User: The target is SRPBCC family protein, from Streptomycetaceae, and the binder is a nanobody; residues are numbered straight along each chain as shown.

Target: MCATQITSKTLWNHGQYRIDVENPDPGGRAGQLHFQDQGNKGAKYQYDFKTGKFEGLPRSIEKAVGNTPGFIGAIRKGLSALGEG

Starting binder: QVQLVESGGGLVRTGGSLRLSCAASGSNIDNLIFKWYRQAPGLQREWIATIPLPNVIVYASSVEGRFTGSRENEETVYLYLNNLEPEDTAVYYCEVRRIIGSESYWGQGTQVTVSS

Modelled complex:
């Protein structure tokens, strides 16, 4: 029995934090954009298009990483990859 | 500091079409995420679409297939309303937020009225 293959690409990392996009190309599984905190048992925060945010991401973490090189660019790249299908 | 100007609302008959626009101005207006909402009389505001990038648009299921969003540039988005029904009568709002942060900026809204 074949499970849908998950494709994942890391778009950015900074210390314990990283942004990944899963299944950016069309397939059997919907694509997702995640912010991951590897220092907190790999906690993942999924991007929600309705809110325009990584749901549940603590504001303190967002403030700590928000001005780091490439952070915004990675989000835009991930969103573009998911929107192009 | 972001200011939004919506336009394009009006009165149309059932089955008609309209194009709404939303233009942003102010400081630090790159990397905006645009969203469209509407609010019918007596109802809660309803999310319609999010346009985070010129080539990326996500719709609420209630309008998918009839409404089309587009984004001309980082500062301007459109919402094309097709096959309008009386139930689409509402004030349509544009909201923007930055990719980082919690601040939202809203326009004053543009009235769409669909007659039978």
């Amino acid at each position: 029995m074949c499970a849908t293959q998950i494709t994942s690409k890391t778009l950015w990392n900074h210390g314990q934090y990283r942004i990944d996009v899963e299944n950016p190309d069309p397939g059997g599984r919907a694509g997702q954009l995640h912010f991951q905190d590897q220092g907190n048992k790999g906690a993942k925060y999924q991007y929600d298009f309705k809110t325009g945010k990584f749901e549940g991401l603590p504001r303190s973490i967002e403030k700590a990483v928000g001005n780091t090189p490439g952070f915004i660019g990675a989000i835009r790249k991930g969103l573009s990859a998911l929107g192009e299908g | 500091q972001v200011q939004l100007v919506e336009s394009g609302g009006g009165l149309v008959r059932t089955g008609g079409s309209l194009r709404l626009s939303c233009a942003a101005s102010g400081s630090n207006i790159d990397n905006l995420i645009f969203k469209w909402y509407r609010q019918a009389p007596g109802l809660q505001r309803e999310w319609i679409a999010t346009i985070p990038l010129p080539n990326v648009i996500v719709y609420a299921s209630s309008v998918e297939g009839r409404f089309t969003g587009s984004r001309e540039n980082e500062e301007t988005v459109y919402l094309y309303l097709n096959n309008l029904e009386p139930e689409d009568t509402a004030v349509y709002y544009c909201e923007v937020r930055r990719i980082i942060g919690s601040e939202s900026y809203w326009g004053q809204g543009t009235q769409v009225t669909v007659s039978s």

All structures and binding effects discussed here come from computation; none was measured. The first mutant changes isoleucine 33 to valine, in CDR1. What happens?

Advisor: The mutation is predicted to be neutral, so the starting design remains the running best. Ile33 lies against the target's Gly52. Val33 keeps only light contact there and with Tyr47. The two side chains are both greasy and differ little in size, which probably explains why so little changes.

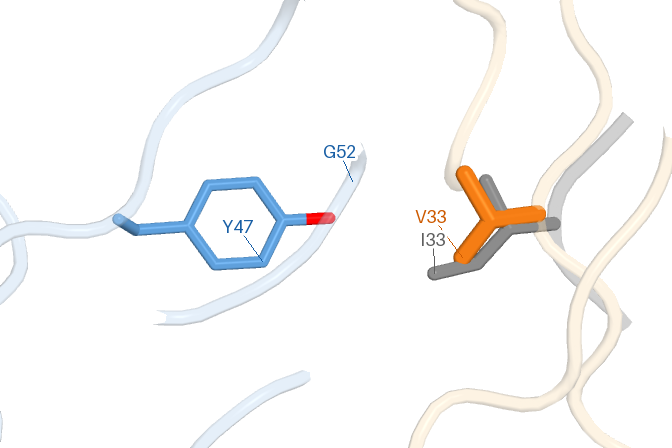
Isoleucine 33 to valine near the target's Tyr47 and Gly52, with the old side chain gray, the new one orange and the target's residues blue. Dashes in these pictures mark polar contacts in a single prediction; only those that persist from model to model count as bonds in the text.

User: The next mutant carries two mutations: proline 52 to tryptophan in CDR2 and arginine 97 to asparagine in CDR3. How does the pair do?

Advisor: Predicted affinity decreases, and neither mutation is kept. Pro52 touches the target's Leu79, whereas Trp52 reaches Tyr47, Gly52, Ile75 and Leu79 and hydrogen-bonds to Tyr47. Arg97 sits against Lys53 despite their like charges; Asn97 gives that up for a slight contact with Thr51. Nearby, the binder's Leu53 loses Leu79. Tryptophan's bulk may disturb its neighbours, but the pair doesn't show which mutation does the harm.

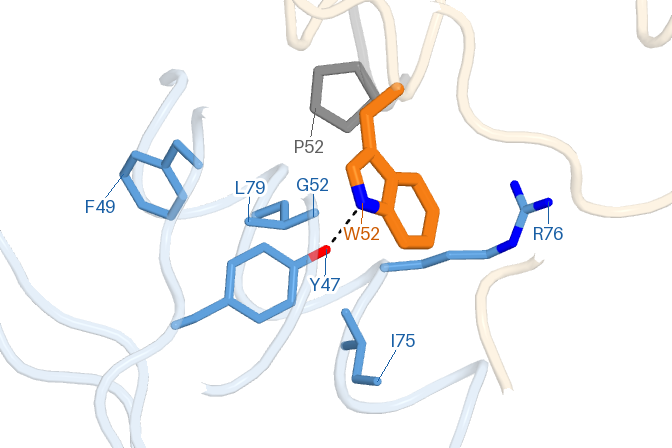
Proline 52 to tryptophan, with the target's Tyr47, Phe49, Gly52, Ile75, Arg76 and Leu79.

User: What if proline 52 becomes leucine instead, with nothing else altered?

Advisor: Predicted binding is improved, and this mutant becomes the running best, so Leu52 is carried forward. Where Pro52 met only Leu79, Leu52 touches Tyr47, Phe49 and Leu79. A flexible, greasy side chain likely suits this mostly hydrophobic patch. The binder's Thr50 also shifts, its side chain now hydrogen-bonding to the backbone of Lys50 rather than Phe49.

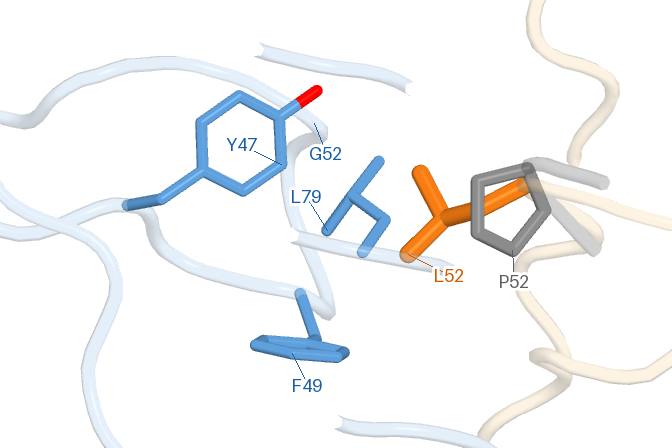
Proline 52 to leucine, beside the target's Tyr47, Phe49, Gly52 and Leu79.

User: On that background, take valine 58 to leucine in CDR2 together with arginine 97 to serine in CDR3.

Advisor: This double mutant is predicted to weaken binding, and the running best stands. Val58 rests on the target's Phe49; Leu58 covers Phe49 and Lys50. At 97, the arginine side chain hydrogen-bonds to the backbone of Gly52 and lies along Lys53, while Ser97 makes only faint contact with Lys53. The binder's Ile99 also loses Ile72 and Ile75. Serine's small size may leave this spot underfilled, though the two mutations can't be judged separately.

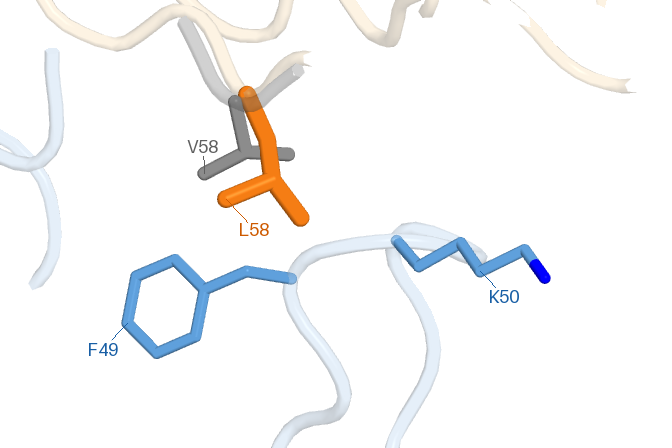
Valine 58 to leucine, shown with the target's Phe49 and Lys50.

User: Now isoleucine 33 to leucine in CDR1, combined with threonine 50 to asparagine in CDR2?

Advisor: Predicted affinity decreases sharply, so both are dropped. Yet the contacts look healthy. Leu33 still meets Gly52, as Ile33 does. Thr50 hydrogen-bonds to the backbone of Lys50, and Asn50 does so to the backbones of both Phe49 and Lys50. The contacts don't explain the large loss, nor does the pair reveal which mutation causes it.

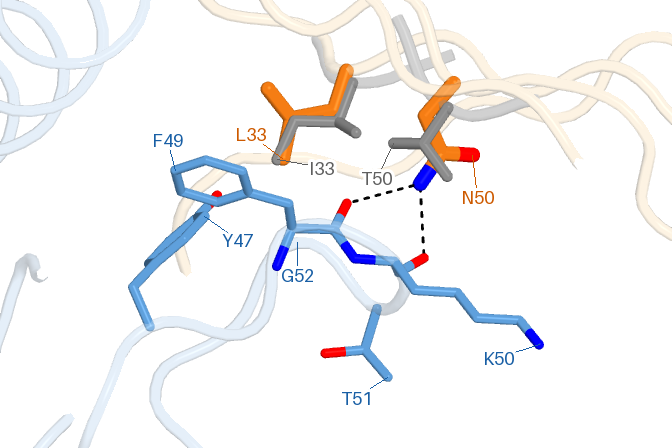
Threonine 50 to asparagine and isoleucine 33 to leucine, with the target's Tyr47, Phe49, Lys50, Thr51 and Gly52.

User: Next come two neighbours in CDR3: isoleucine 100 to leucine and glycine 101 to tyrosine.

Advisor: The combination is predicted to be strongly deleterious; the running best is unchanged. Ile100 nestles among the target's Glu62, Gly66, Phe71 and Ile72. Leu100 keeps all of these except Glu62. Gly101 only grazes Glu62, and Tyr101 finds no lasting contact at all. Putting a large ring where there was no side chain may be costly here, but that remains a guess, since the mutations came together.

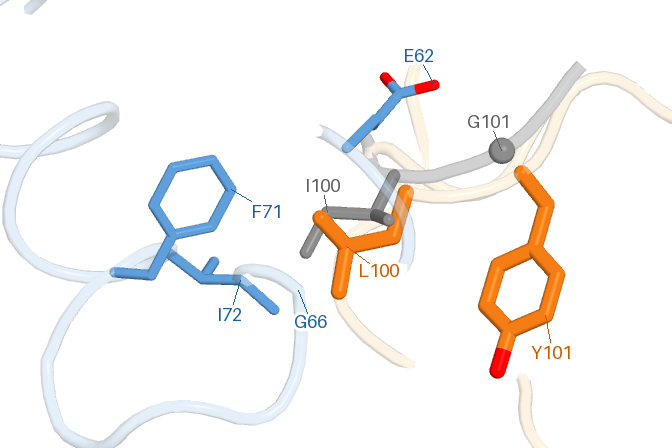
Isoleucine 100 to leucine and glycine 101 to tyrosine, near the target's Glu62, Gly66, Phe71 and Ile72.

User: Leucine 53 to tryptophan, alone, in CDR2?

Advisor: Predicted binding is reduced, and Leu53 stays. It touches the target's Arg76, Leu79 and Ser80, but Trp53 holds on to Arg76 only. The binder's Pro54 picks up Ser80, which is evidently not enough to compensate. The likely reason is size: the wide ring system seems not to fit against Leu79 as leucine does.

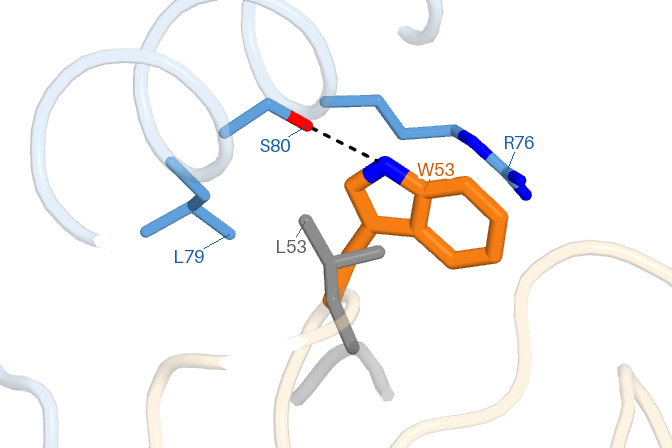
Leucine 53 to tryptophan, with the target's Arg76, Leu79 and Ser80.

User: Consider threonine 50 to valine in CDR2 with isoleucine 99 to leucine in CDR3.

Advisor: This mutant is predicted to bind far more weakly, and it is set aside. Thr50's side chain hydrogen-bonds to the backbone of Lys50; Val50 has no polar group to do so and only brushes Phe49 and Lys50. Ile99 spans the target's Ile72 and Ile75, while Leu99 keeps just Ile75. The lost hydrogen bond is a plausible contributor, but its share can't be separated from that of position 99.

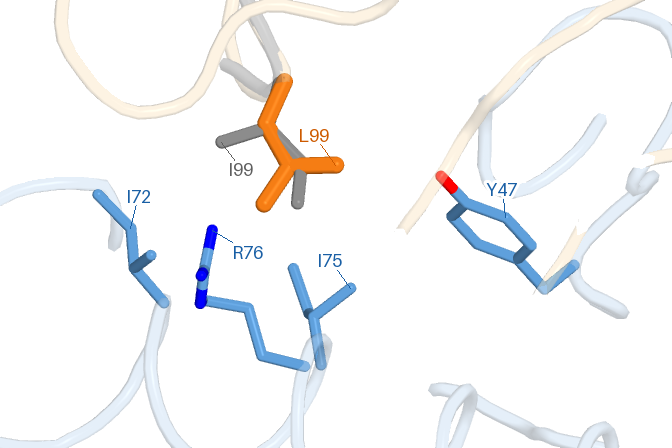
Isoleucine 99 to leucine, beside the target's Tyr47, Ile72, Ile75 and Arg76.

User: What about a polar residue at that CDR3 position: isoleucine 99 to glutamine, on its own?

Advisor: The mutation is predicted to be neutral, so Ile99 remains in the running best. Gln99 gives up Ile72 but keeps Ile75 and adds Tyr47. Its side chain hydrogen-bonds to Tyr47 and to the backbone of Gly52, and its own backbone bonds to Lys53. Meanwhile, the binder's Arg97 loses its hydrogen bond to Gly52. New polar contacts probably offset the lost greasy ones.

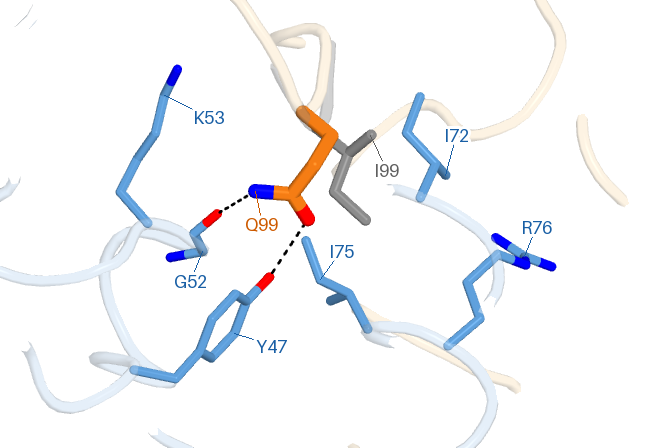
Isoleucine 99 to glutamine, with the target's Tyr47, Gly52, Lys53, Ile72, Ile75 and Arg76.

User: Asparagine 31 to serine, in CDR1?

Advisor: It is predicted to be deleterious, and Asn31 is retained. That residue hydrogen-bonds to the target's Arg76 and lies against Ile72. Ser31 makes only slight contact with either and has no hydrogen bond. Serine is polar too, but its shorter side chain probably falls short of Arg76.

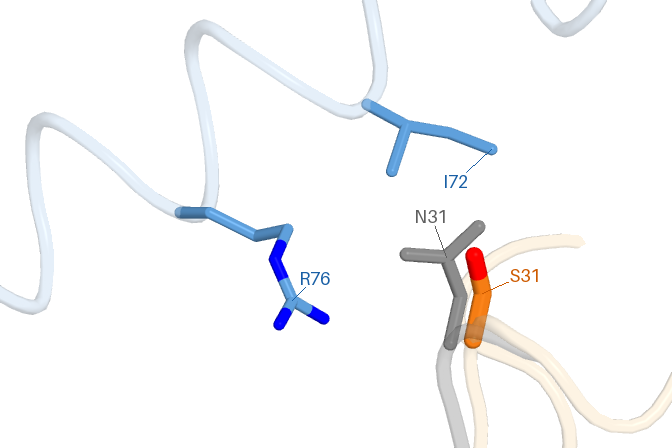
Asparagine 31 to serine, near the target's Ile72 and Arg76.

User: Back in CDR1, isoleucine 33 to tyrosine?

Advisor: Predicted affinity falls by a large margin, and the running best keeps Ile33. The model gives no trustworthy placement for this mutant, so its new contacts can't be read. Ile33 normally sits against Gly52, and the much larger tyrosine ring may simply lack room there.

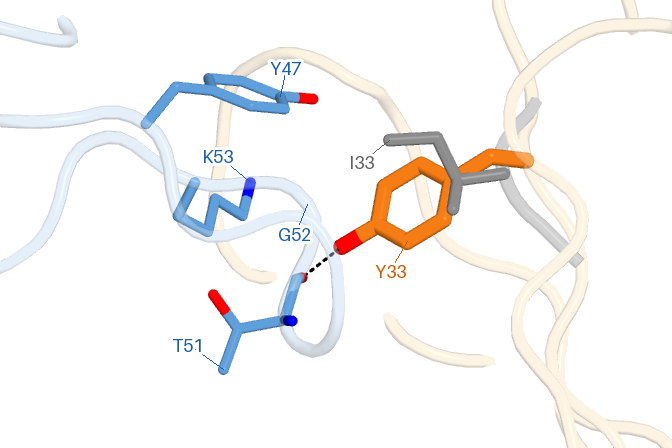
Isoleucine 33 to tyrosine, with the target's Tyr47, Thr51, Gly52 and Lys53.

User: Another CDR3 pair: isoleucine 99 to threonine and isoleucine 100 to methionine.

Advisor: The pair is predicted to weaken binding, and neither mutation is adopted. Thr99 only skims Ile72 and Ile75, which Ile99 covers properly. Met100 keeps Gly66, Phe71 and Ile72 but loses Glu62. The binder's Asn31 also loses its hydrogen bond to Arg76. Threonine offers less greasy surface than isoleucine, a likely part of the problem, although the blame can't be divided with certainty.

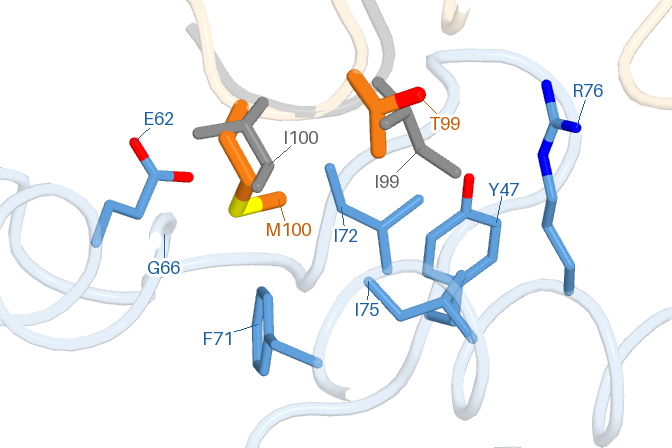
Isoleucine 100 to methionine and isoleucine 99 to threonine, with the target's Tyr47, Glu62, Gly66, Phe71, Ile72, Ile75 and Arg76.

User: How about leucine 52 to tyrosine in CDR2, plus glycine 101 to asparagine in CDR3?

Advisor: Predicted binding is greatly reduced, so Leu52 and Gly101 both stay. The modelled position of this mutant is too uncertain to interpret. What is at stake is Leu52's contact with Tyr47, Phe49 and Leu79, and Gly101's light touch on Glu62. Tyrosine's size and polarity may suit the greasy patch poorly, but the asparagine could equally be responsible.

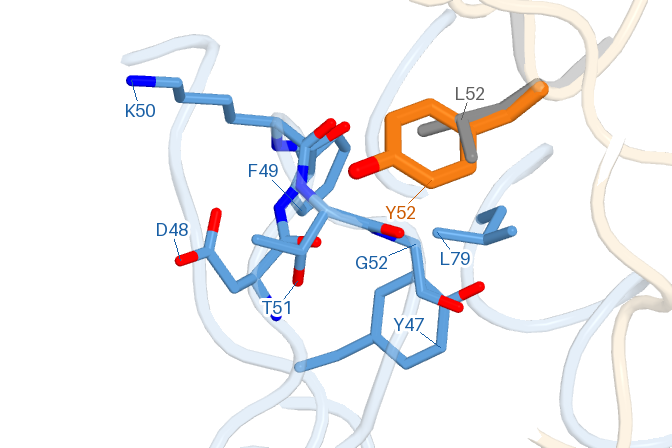
Leucine 52 to tyrosine, the mutant laid onto the earlier design's pose, with the target's Tyr47, Asp48, Phe49, Lys50, Thr51, Gly52 and Leu79.

User: And leucine 53 to arginine, a single mutation in CDR2?

Advisor: A large loss of affinity is predicted, and the mutation is rejected. Leu53 borders the target's Arg76, Leu79 and Ser80. Arg53 would bring a positive charge close to Arg76, so repulsion is a reasonable suspicion. The mutant's predicted pose is unreliable, however, and can't confirm it.

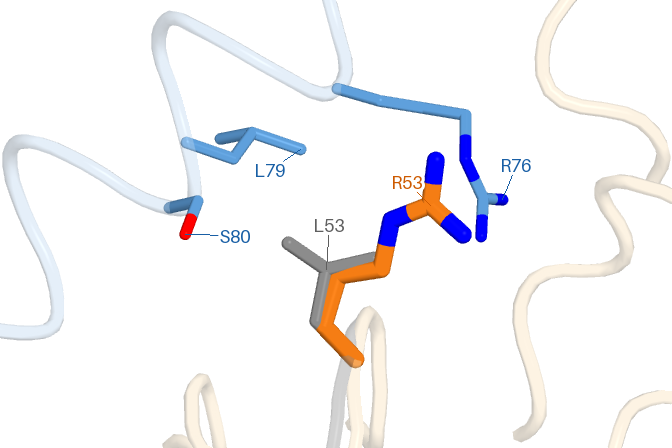
Leucine 53 to arginine, the mutant laid onto the earlier design's pose, with the target's Arg76, Leu79 and Ser80.

User: Valine 56 to phenylalanine, also in CDR2?

Advisor: The mutation is predicted to strengthen binding. Phe56 joins Leu52 in the running best. Val56 touches only the target's Phe49, whereas Phe56 extends across Phe49, Leu79, Leu82 and Gly83. The larger greasy side chain probably gains by covering more hydrophobic surface.

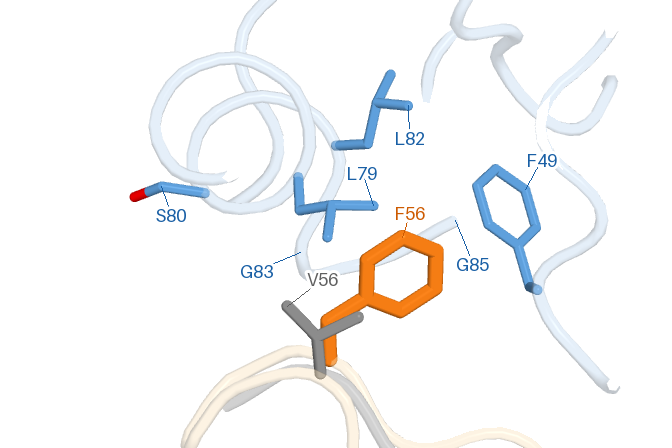
Valine 56 to phenylalanine, beside the target's Phe49, Leu79, Ser80, Leu82, Gly83 and Gly85.

User: With that in place, arginine 97 to leucine in CDR3?

Advisor: Predicted binding is unchanged, and Arg97 is kept. Leu97 still lies against Lys53 but loses the side-chain hydrogen bond to Gly52's backbone. In exchange, the backbones of the binder's Arg98, Ile99 and Gly101 hydrogen-bond to Lys53. Removing the like charge beside Lys53 may roughly balance the lost bond.

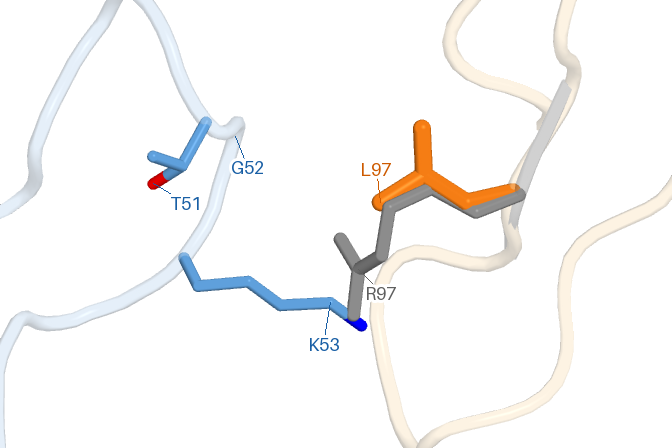
Arginine 97 to leucine, with the target's Thr51, Gly52 and Lys53.

User: Finally, leucine 53 to methionine in CDR2 with arginine 97 to isoleucine in CDR3?

Advisor: The double mutant is predicted to be beneficial and becomes the running best, with both mutations carried. Leu53 meets Leu79 and Ser80 in the preceding design; Met53 covers these and Arg76. Ile97 rests on Gly52 and Lys53 without a like charge. The binder's Lys35 also gains a side-chain hydrogen bond to the backbone of Thr51, and Arg98's backbone bonds to Lys53. Better greasy contact may help, but the gain belongs to the pair, not to either mutation alone.

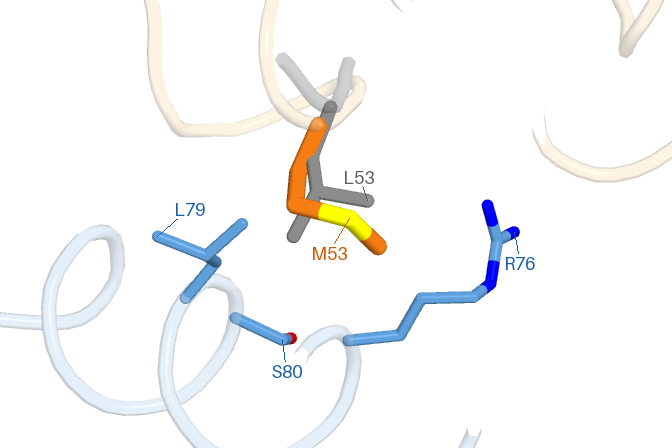
Leucine 53 to methionine, near the target's Arg76, Leu79 and Ser80.

User: Which design is best overall, and how does it differ from the start?

Advisor: The last mutant is the overall best, with predicted affinity far above the starting design's. It carries four mutations: proline 52 to leucine, leucine 53 to methionine, valine 56 to phenylalanine and arginine 97 to isoleucine.

Final binder: QVQLVESGGGLVRTGGSLRLSCAASGSNIDNLIFKWYRQAPGLQREWIATILMPNFIVYASSVEGRFTGSRENEETVYLYLNNLEPEDTAVYYCEVIRIIGSESYWGQGTQVTVSS

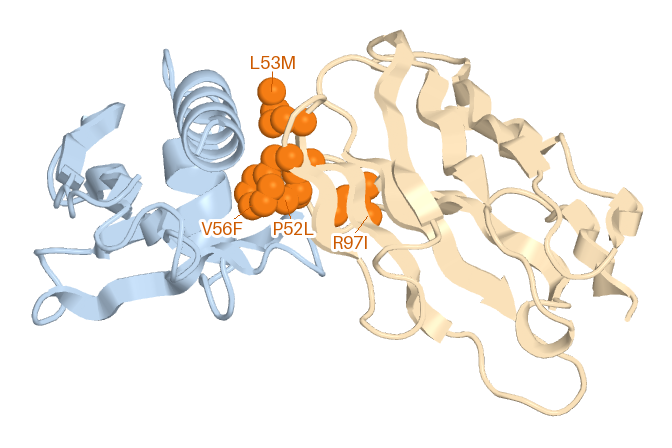
The whole final complex, target pale blue and binder pale orange, with the side chains that differ from the start as orange spheres.

User: So what does this target want from a binder?

Advisor: The predictions favor a greasy CDR2 surface against Phe49, Leu79 and Leu82. Leucine suits position 52 and phenylalanine position 56. Position 53 favors leucine or methionine; tryptophan and arginine are both predicted to hurt there. Tryptophan and tyrosine at 52 appeared only in losing pairs, so the case against them is less certain.

In CDR1, position 31 calls for asparagine's reach to Arg76. Position 33 accepts isoleucine or valine beside Gly52, but not tyrosine. In CDR3, Ile100 fills the pocket around Phe71 and Ile72; its replacements did poorly, though always alongside another mutation. Position 99 tolerates isoleucine or glutamine. Position 97 needs no positive charge beside Lys53, and leucine or isoleucine can serve. It is prudent to keep Thr50 for its hydrogen bond and Gly101 for its lack of bulk, though neither was tested alone.

Lys35, Trp47 and Glu74 were never varied. Their modelled contacts, including Glu74's salt bridge with Arg76, are reason to preserve them. Above all, avoid adding positive charge near Arg76, and avoid assuming that more contacts mean stronger predicted binding.